The target was a universal stress protein from Pseudomonadota.

Target sequence: MYKHILVPTDGSRLSAKAVKAAAALAKKLGAKLTGVYVIPPYVPPMYGEAAVYVPEVTPKRYKDLAEKEAKKALAAVEIAAQVAGVPCKTTWVTKDQAWDGIIRTARARKCDLIVMASHGRRGLTGLLLGSETTKVLTHSKVPVLVCR

Starting minibinder sequence: MKRSSKKVKRGNFDILFELVEDGDRASISADIKYEGGSLYFKLVFKRKDAEESIKNTETIVDILIEEAQ

Backbone model:
């Protein structure tokens, strides 16, 4: 039925619930799992209309920190997959908006199901679904399971 | 656009199925609520694939309920 599950993660507790659900479902279906972390592009600090590169906020430092966070979040996917005994790969992608990175990764990796959290790190609203999750639901060509 | 829904109770799980039809496309969703949380599944499909898509959704719901117990 489903053979390749994409599970986006941002390292939050909500995404951890989705990761556990994705691994358990992958085990039950005999599917493989791909974890994805979406890194926003570097935006230099601005003073008026000029970009300013200061030592603490450089493209290299941003990239290093973002990839460190991505590896940390994706390690949880690898662990959940190992515990469940399912094949797993992880990746990160750079996109302005997480929903777009998620959908493009699902397409590029030929995933046939997305399992994701209802909210990301900015999930402290009164809404049932975060804006990125809503956009994935609207734009996805594959089924989406949302964990609340 | 046409909407229909069905509520199902299975043990401690309350499931709301919704079917939305719009032209040659449709979506089915399952909103699963229980004491430990909630799950929401959505599949968009072409109307010609409706029988398979509905069956797949029911199968996924059965699996999710079993795993949540």
């Amino acid at each position: 039925m489903y053979k390749h599950i994409l599970v986006p993660t941002d390292g939050s507790r909500l995404s951890a619930k989705a990761v556990k659900a994705a691994a358990a479902l992958a085990k039950k279906l005999g599917a493989k799992l791909t974890g994805v972390y979406v890194i926003p592009p570097y935006v230099p600090p601005m003073y008026g209309e000029a970009a300013v590169y200061v030592p603490e906020v450089t493209p290299k430092r941003y990239k290093d920190l973002a990839e460190k966070e991505a590896k940390k979040a994706l390690a949880a996917v690898e662990i959940a997959a190992q515990v469940a005994g399912v094949p797993c790969k992880t990746t990160w992608v750079t996109k302005d908006q997480a929903w777009d990175g998620i959908i493009r990764t699902a397409r590029a990796r030929k995933c046939d199901l997305i399992v994701m959290a209802s909210h990301g790190r900015r999930g402290l609203t009164g809404l049932l679904l975060g804006s990125e999750t809503t956009k994935v639901l609207t734009h996805s060509k594959v089924p989406v399971l949302v964990c609340r | 656009m046409k909407r229909s829904s069905k509520k199902v109770k299975r043990g401690n799980f309350d499931i709301l199925f919704e079917l939305v039809e719009d032209g040659d496309r449709a979506s089915i969703s399952a909103d699963i609520k229980y004491e430990g949380g909630s799950l929401y599944f959505k599949l968009v499909f072409k109307r010609k694939d409706a029988e398979e898509s509905i069956k797949n959704t029911e199968t996924i719901v059965d699996i999710l309920i079993e795993e949540a117990q």

All structures and binding changes described here were computed predictions, not measurements.

The first variant combined Y40Q and N56R, and its predicted binding fell sharply. On binder strand 4, Gln40 kept the backbone hydrogen bond to target Val146 but lost the tyrosine's packing against Leu137 and Val146. On the binder helix, Arg56 only grazed target Met1, where the asparagine had rested. Either loss may have mattered, and the starting design remained the template, the best design so far.

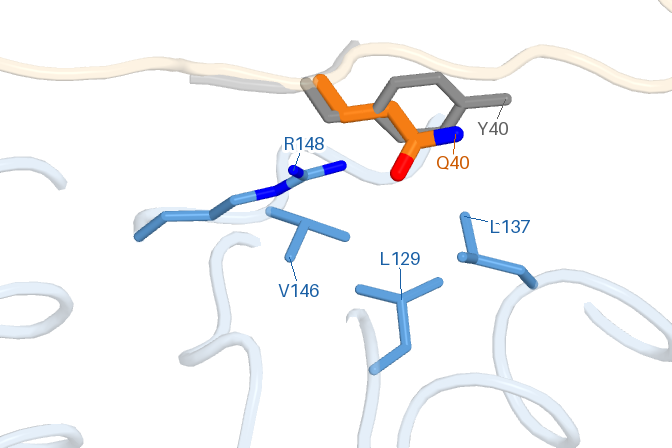
The Y40Q site, with the old side chain in gray, the new one in orange and target Leu129, Leu137, Val146 and Arg148 in blue. Here and below, any dashes link polar atoms that lie close in one sampled model; the description keeps to bonds found in a majority of the models.

When T57A and E66D were applied, predicted binding rose. Binder position 57 had no stable target contact before or after, while the shorter Asp66 gave up a salt bridge to target Lys28. The binder also moved: its Lys42 replaced Tyr40 as the backbone partner of target Val146, and its Arg25 and Val44 engaged target Leu137, although its Asp31 lost a salt bridge to target Arg148. This new strand register may explain the gain. Both substitutions entered the template.

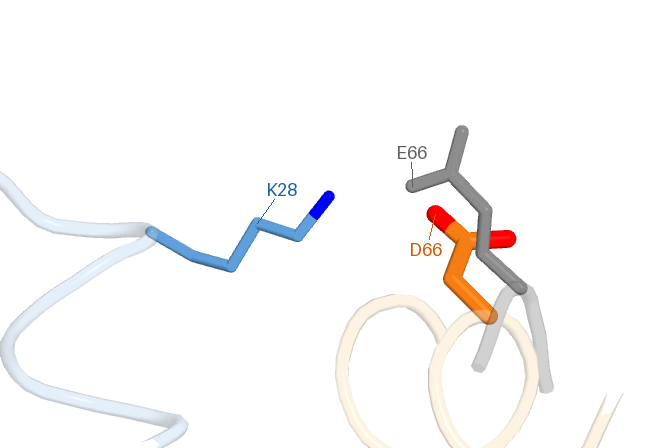
E66D beside target Lys28, with the old binder laid onto the new pose.

Against this template, the variant with N56H and I60A lost heavily on predicted affinity. In the binder helix, His56 still lay against target Met1 and Tyr2 but lacked the asparagine's hydrogen bond to Tyr2. Ala60 lost the isoleucine's contacts with target Met1 and Leu25, probably leaving a hydrophobic space unfilled, and the pose shifted.

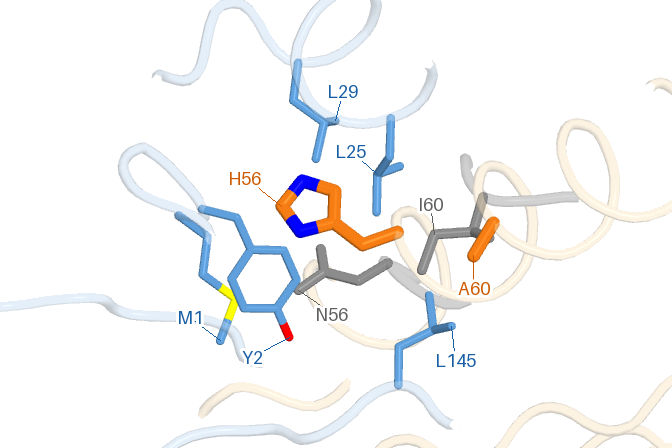
N56H and I60A with target Met1, Tyr2, Leu25, Leu29 and Leu145.

For R25M with L43Y, modelled binding dropped steeply. On binder strand 3, methionine could not replace the arginine's hydrogen bond to the backbone of target Leu137. On strand 4, Tyr43 lay against target Pro143, whereas the leucine had met Leu145. The binder moved and recovered several contacts of the starting design, suggesting that one or both replaced residues had supported the newer register.

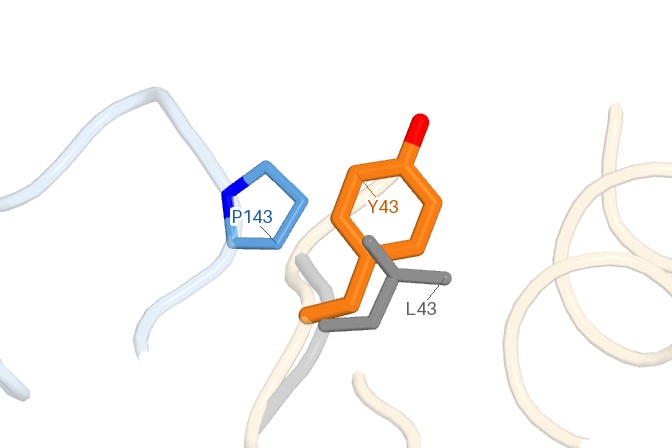
L43Y near target Pro143, with the old binder laid onto the new pose.

When F41L and I60L were introduced, computed binding went down. Binder Leu41 kept the phenylalanine's contact with target Leu145, but Leu60 exchanged target Met1 and Leu25 for Tyr2. The strand slipped back, pairing binder Tyr40 with target Val146 again. Both substitutions preserved hydrophobicity, so side-chain shape probably mattered at one site or both.

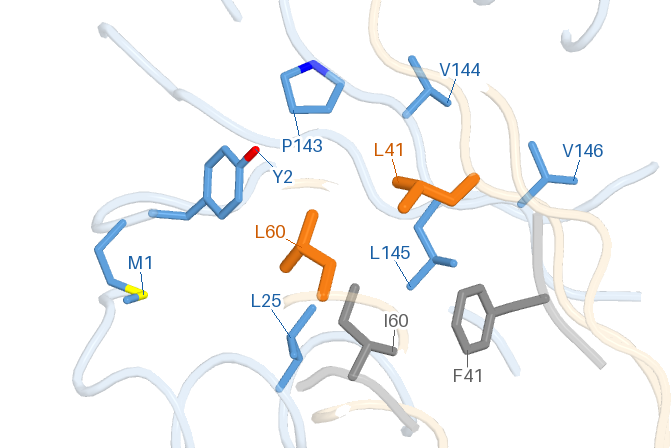
I60L and F41L with target Met1, Tyr2, Leu25 and Pro143 through Val146.

Compared with the template, the F45K and N56D variant had far lower predicted affinity. Binder Lys45 made fuller contact with target Pro143 than the phenylalanine had. Binder Asp56 kept the hydrogen bond to target Tyr2 but no longer packed against Met1 or Tyr2, and binder Ile60 lost target Leu25. Placing charges beside these largely nonpolar residues may have been costly.

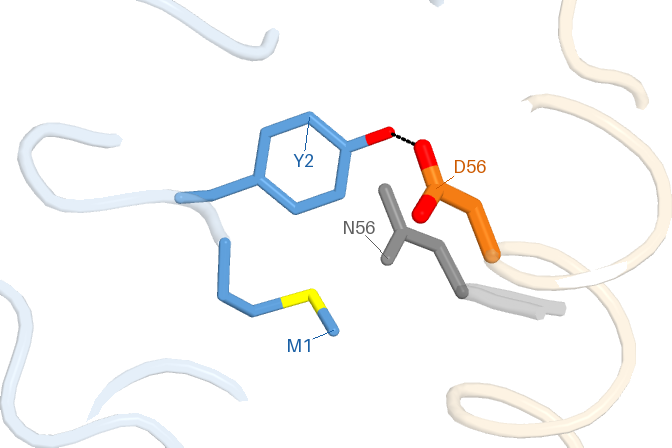
N56D beside target Met1 and Tyr2.

The pairing of L43W with V44S brought a large fall in predicted binding. The bulky binder Trp43 met target Pro143 instead of Leu145. Binder Ser44 lost both the valine's packing against target Leu137 and its backbone hydrogen bond to Val144. The strand returned toward its starting register, perhaps because tryptophan fitted poorly, serine offered too little nonpolar surface, or both.

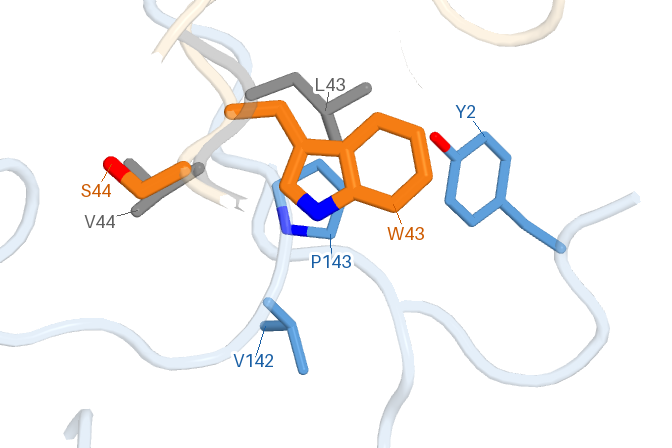
L43W and V44S with target Tyr2, Val142 and Pro143, the old binder laid onto the new pose.

Once Y40V and V44D were applied, modelled binding declined sharply. Binder Val40 still lay against target Arg148, as the tyrosine had, and added a backbone hydrogen bond to Val146. Binder Asp44, however, lost the hold on target Leu137 and Val144, and binder Arg25 also released Leu137. Aspartate is charged and a poor strand former, which made it the likelier cause.

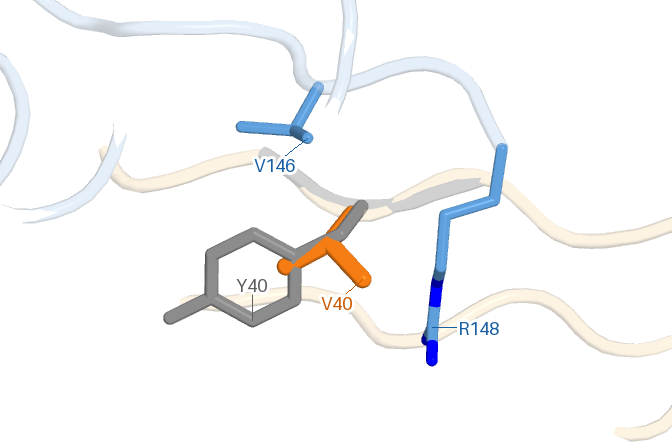
Y40V with target Val146 and Arg148, the old binder laid onto the new pose.

Against the template, the variant carrying D22E and F41Y lost on predicted affinity. Position 22, on binder strand 2, made no lasting target contact with either side chain. Binder Tyr41 left target Leu145 for Pro143 and formed a hydrogen bond to Tyr2, while binder Asn56 stopped packing against that tyrosine. The new polar contact may not have repaid the lost packing.

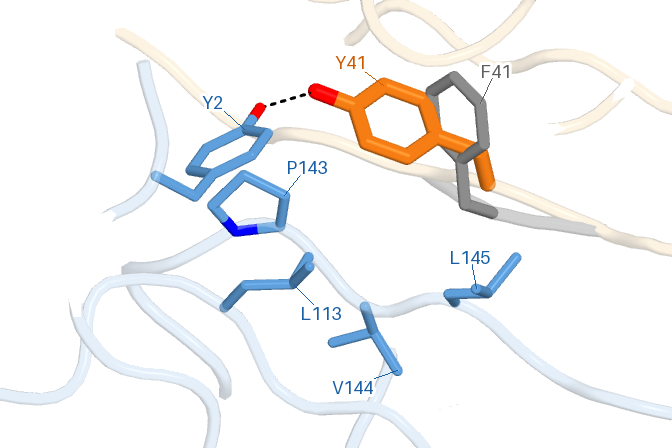
F41Y with target Tyr2, Leu113 and Pro143 through Leu145, the old binder laid onto the new pose.

With L43I alone, predicted binding went down. Binder Ile43 touched target Leu145 just as the leucine had, so the contacts did not explain the decline. Isoleucine branches closer to the backbone, and the site may have been sensitive to that difference.

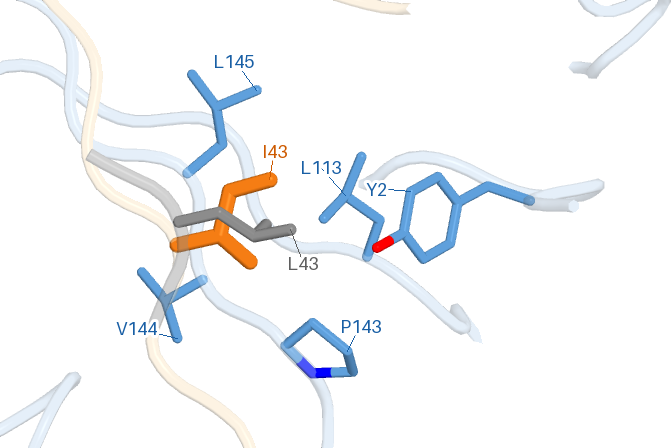
L43I among target Tyr2, Leu113, Pro143, Val144 and Leu145.

When I63V was applied, computed binding stayed roughly flat. The smaller side chain on the binder helix retained target Leu25 and Lys28 and exchanged Leu29 for Ala24. Elsewhere, binder Tyr40 gained a backbone hydrogen bond to target Arg148. The target helix appeared to tolerate a slightly smaller hydrophobic partner, but the template kept Ile63.

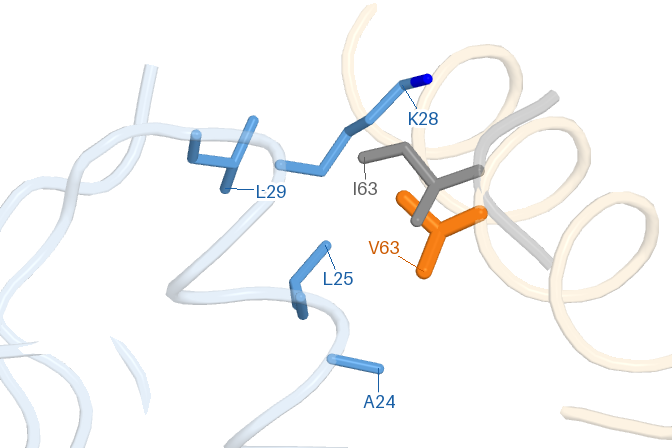
I63V facing target Ala24, Leu25, Lys28 and Leu29.

Relative to the template, the L43F and D66S variant had lower predicted affinity. Binder Phe43 contacted target Pro143 in place of Leu145, as the other aromatic replacements had. Binder Ser66, like the aspartate, only brushed target Lys28, so position 43 was the more plausible source of the loss.

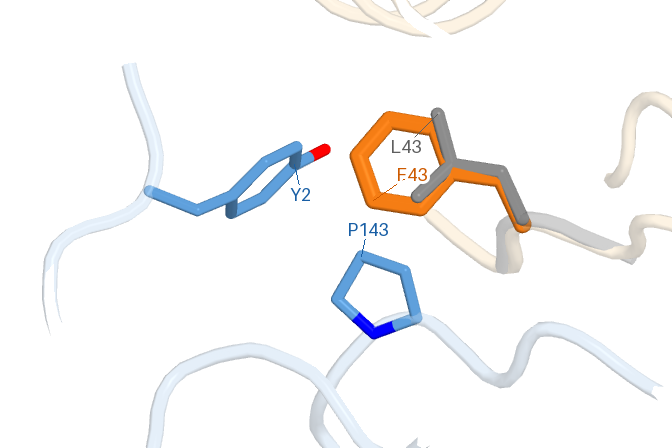
L43F near target Tyr2 and Pro143, with the old binder laid onto the new pose.

For V44T together with I63L, modelled binding fell a long way. Binder Leu63 preserved the contacts with target Leu25, Lys28 and Leu29. Binder Thr44, although close to valine in shape, lost target Leu137 and Val144, and the hydrogen bonds from binder Arg25 and Lys42 to the target backbone disappeared. Together with the serine and aspartate variants, this suggested that position 44 needed a nonpolar side chain.

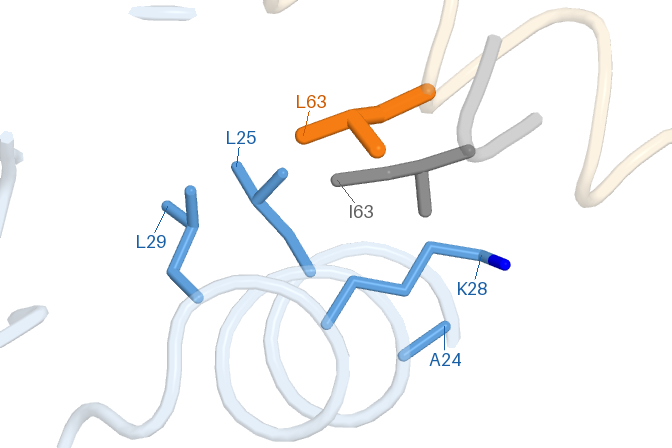
I63L facing target Ala24, Leu25, Lys28 and Leu29.

When K42E was introduced, predicted binding rose greatly. Glu42, on binder strand 4, kept the backbone hydrogen bond to target Val146, and binder Tyr40 gained one to target Arg148. That bond had also appeared with I63V without benefit, so it was unlikely to be the whole explanation. Reversing the charge may have relieved repulsion near target Arg148, although no salt bridge was seen. This variant became the template.

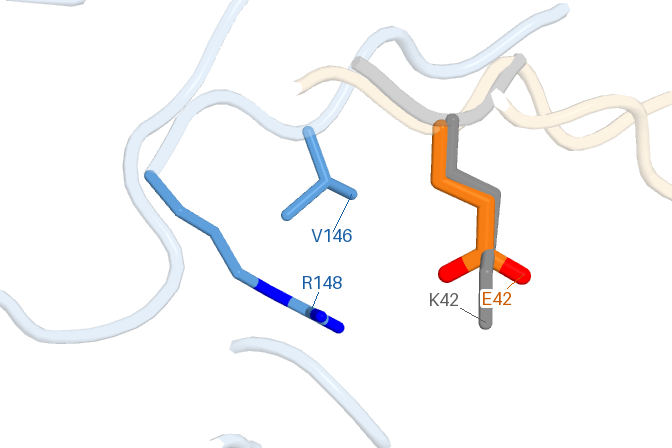
K42E beside target Val146 and Arg148.

Against the updated template, the Y40V and F41L variant roughly tied on predicted affinity and was not retained. Binder Val40 reproduced the tyrosine's backbone bond and packing with target Arg148. Binder Leu41 moved from target Leu145 to Cys147, and binder Leu64 reached target Leu25. This tolerance hinted that V44D and I60L had driven the earlier losses involving these substitutions, though the template had since changed.

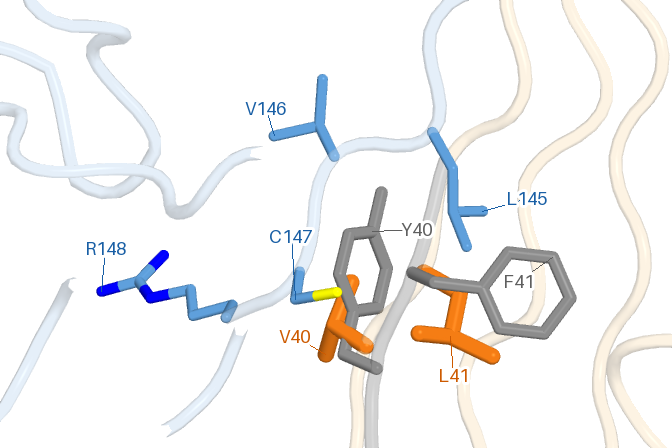
Y40V and F41L along target Leu145, Val146, Cys147 and Arg148.

The combination of E42L and L43V lowered computed binding markedly. Binder Leu42 kept the backbone bond to target Val146 and added contact with Leu127, while binder Val43 still met target Leu145. Binder Asn56 lost its hydrogen bond to target Tyr2. Removing the negative charge, shortening residue 43, or both could have outweighed the added packing.

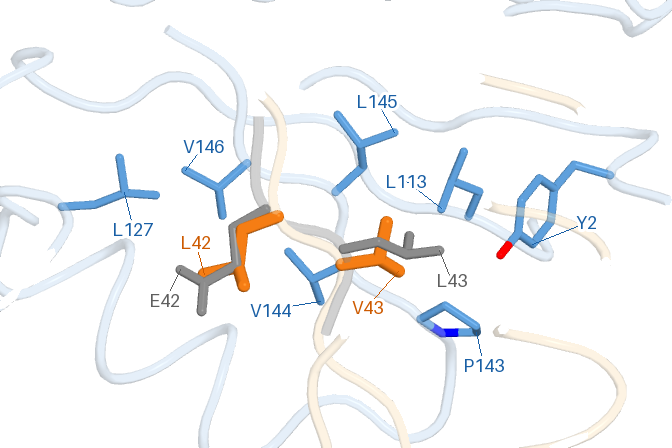
E42L and L43V with target Tyr2, Leu113, Leu127 and Pro143 through Val146.

When F41Y and F45M were applied, predicted binding went up. Binder Tyr41 settled against target Cys147 instead of Leu145, the flexible Met45 maintained contact with target Pro143, and binder Leu64 gained target Leu25. Because F41Y had earlier been part of a losing pair, the gain may have come from Met45 or depended on the tyrosine's new surroundings. Both substitutions were carried into the template.

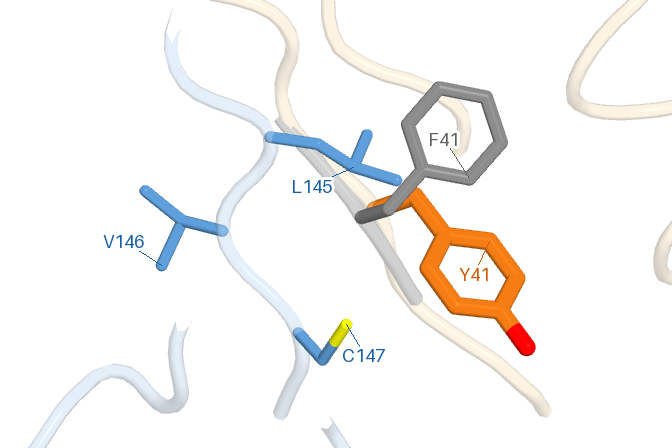
F41Y beside target Leu145, Val146 and Cys147.

Set against that template, the L43V variant lost heavily on predicted affinity. Binder Val43 met target Pro143 rather than Leu145, and the strand slid toward its starting register, with binder Ser38 replacing Tyr40 as the backbone partner of target Arg148. Binder Arg25 lost its hydrogen bonds to the backbone of target Thr138 and Ser140. Leucine's reach and shape apparently helped hold the pose, and Leu43 was kept.

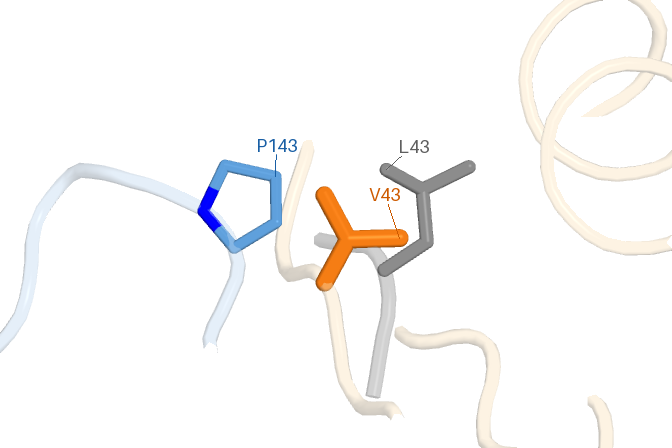
L43V near target Pro143, with the old binder laid onto the new pose.

The best design overall carried F41Y, K42E, F45M, T57A and E66D. It was predicted to bind far better than the starting design, and its interface was modelled with confidence.

Final sequence: MKRSSKKVKRGNFDILFELVEDGDRASISADIKYEGGSLYYELVMKRKDAEESIKNAETIVDILIDEAQ

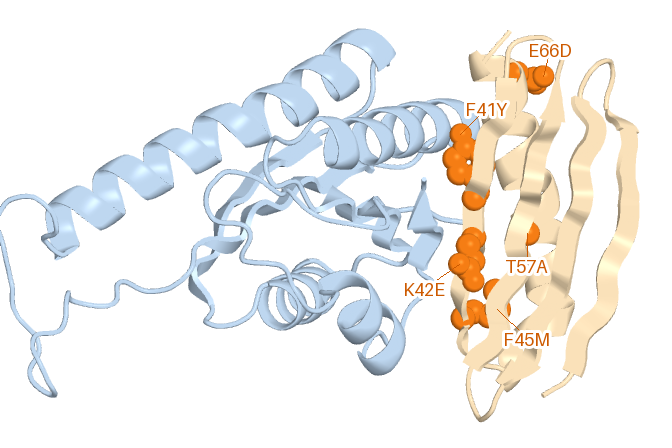
The final complex, with the target in pale blue, the binder in pale orange and the side chains changed from the start as orange spheres.

Taken together, the predictions favored a binder whose strand 4 paired with the target's last strand, with binder residues 40, 42 and 44 bonded through the backbone to target Arg148, Val146 and Val144, respectively. The clearest side-chain preferences, supported by single substitutions, were glutamate over lysine at binder position 42 and leucine at 43, against target Leu145. Paired substitutions pointed to valine at binder position 44, against target Leu137, and possibly arginine at 25, bonded to the target backbone at Leu137, Thr138 and Ser140. Binder positions 40 and 41 were more permissive once Glu42 was present, and the best combination placed Tyr41 against target Cys147 and Met45 against target Pro143.

On the binder helix, the predictions favored Asn56 beside target Met1 and Tyr2, Ile60 against those residues and target Leu25 and Leu145, and isoleucine or valine at binder position 63 against the target helix. The starting salt bridges to target Lys28 and Arg148 appeared dispensable. The substitutions to avoid in the binder were β-branched residues at 43 and, with less certainty because they were tried only in pairs, aromatic residues at 43, polar residues at 44, lysine at 45, arginine, histidine or aspartate at 56, and alanine or leucine at 60.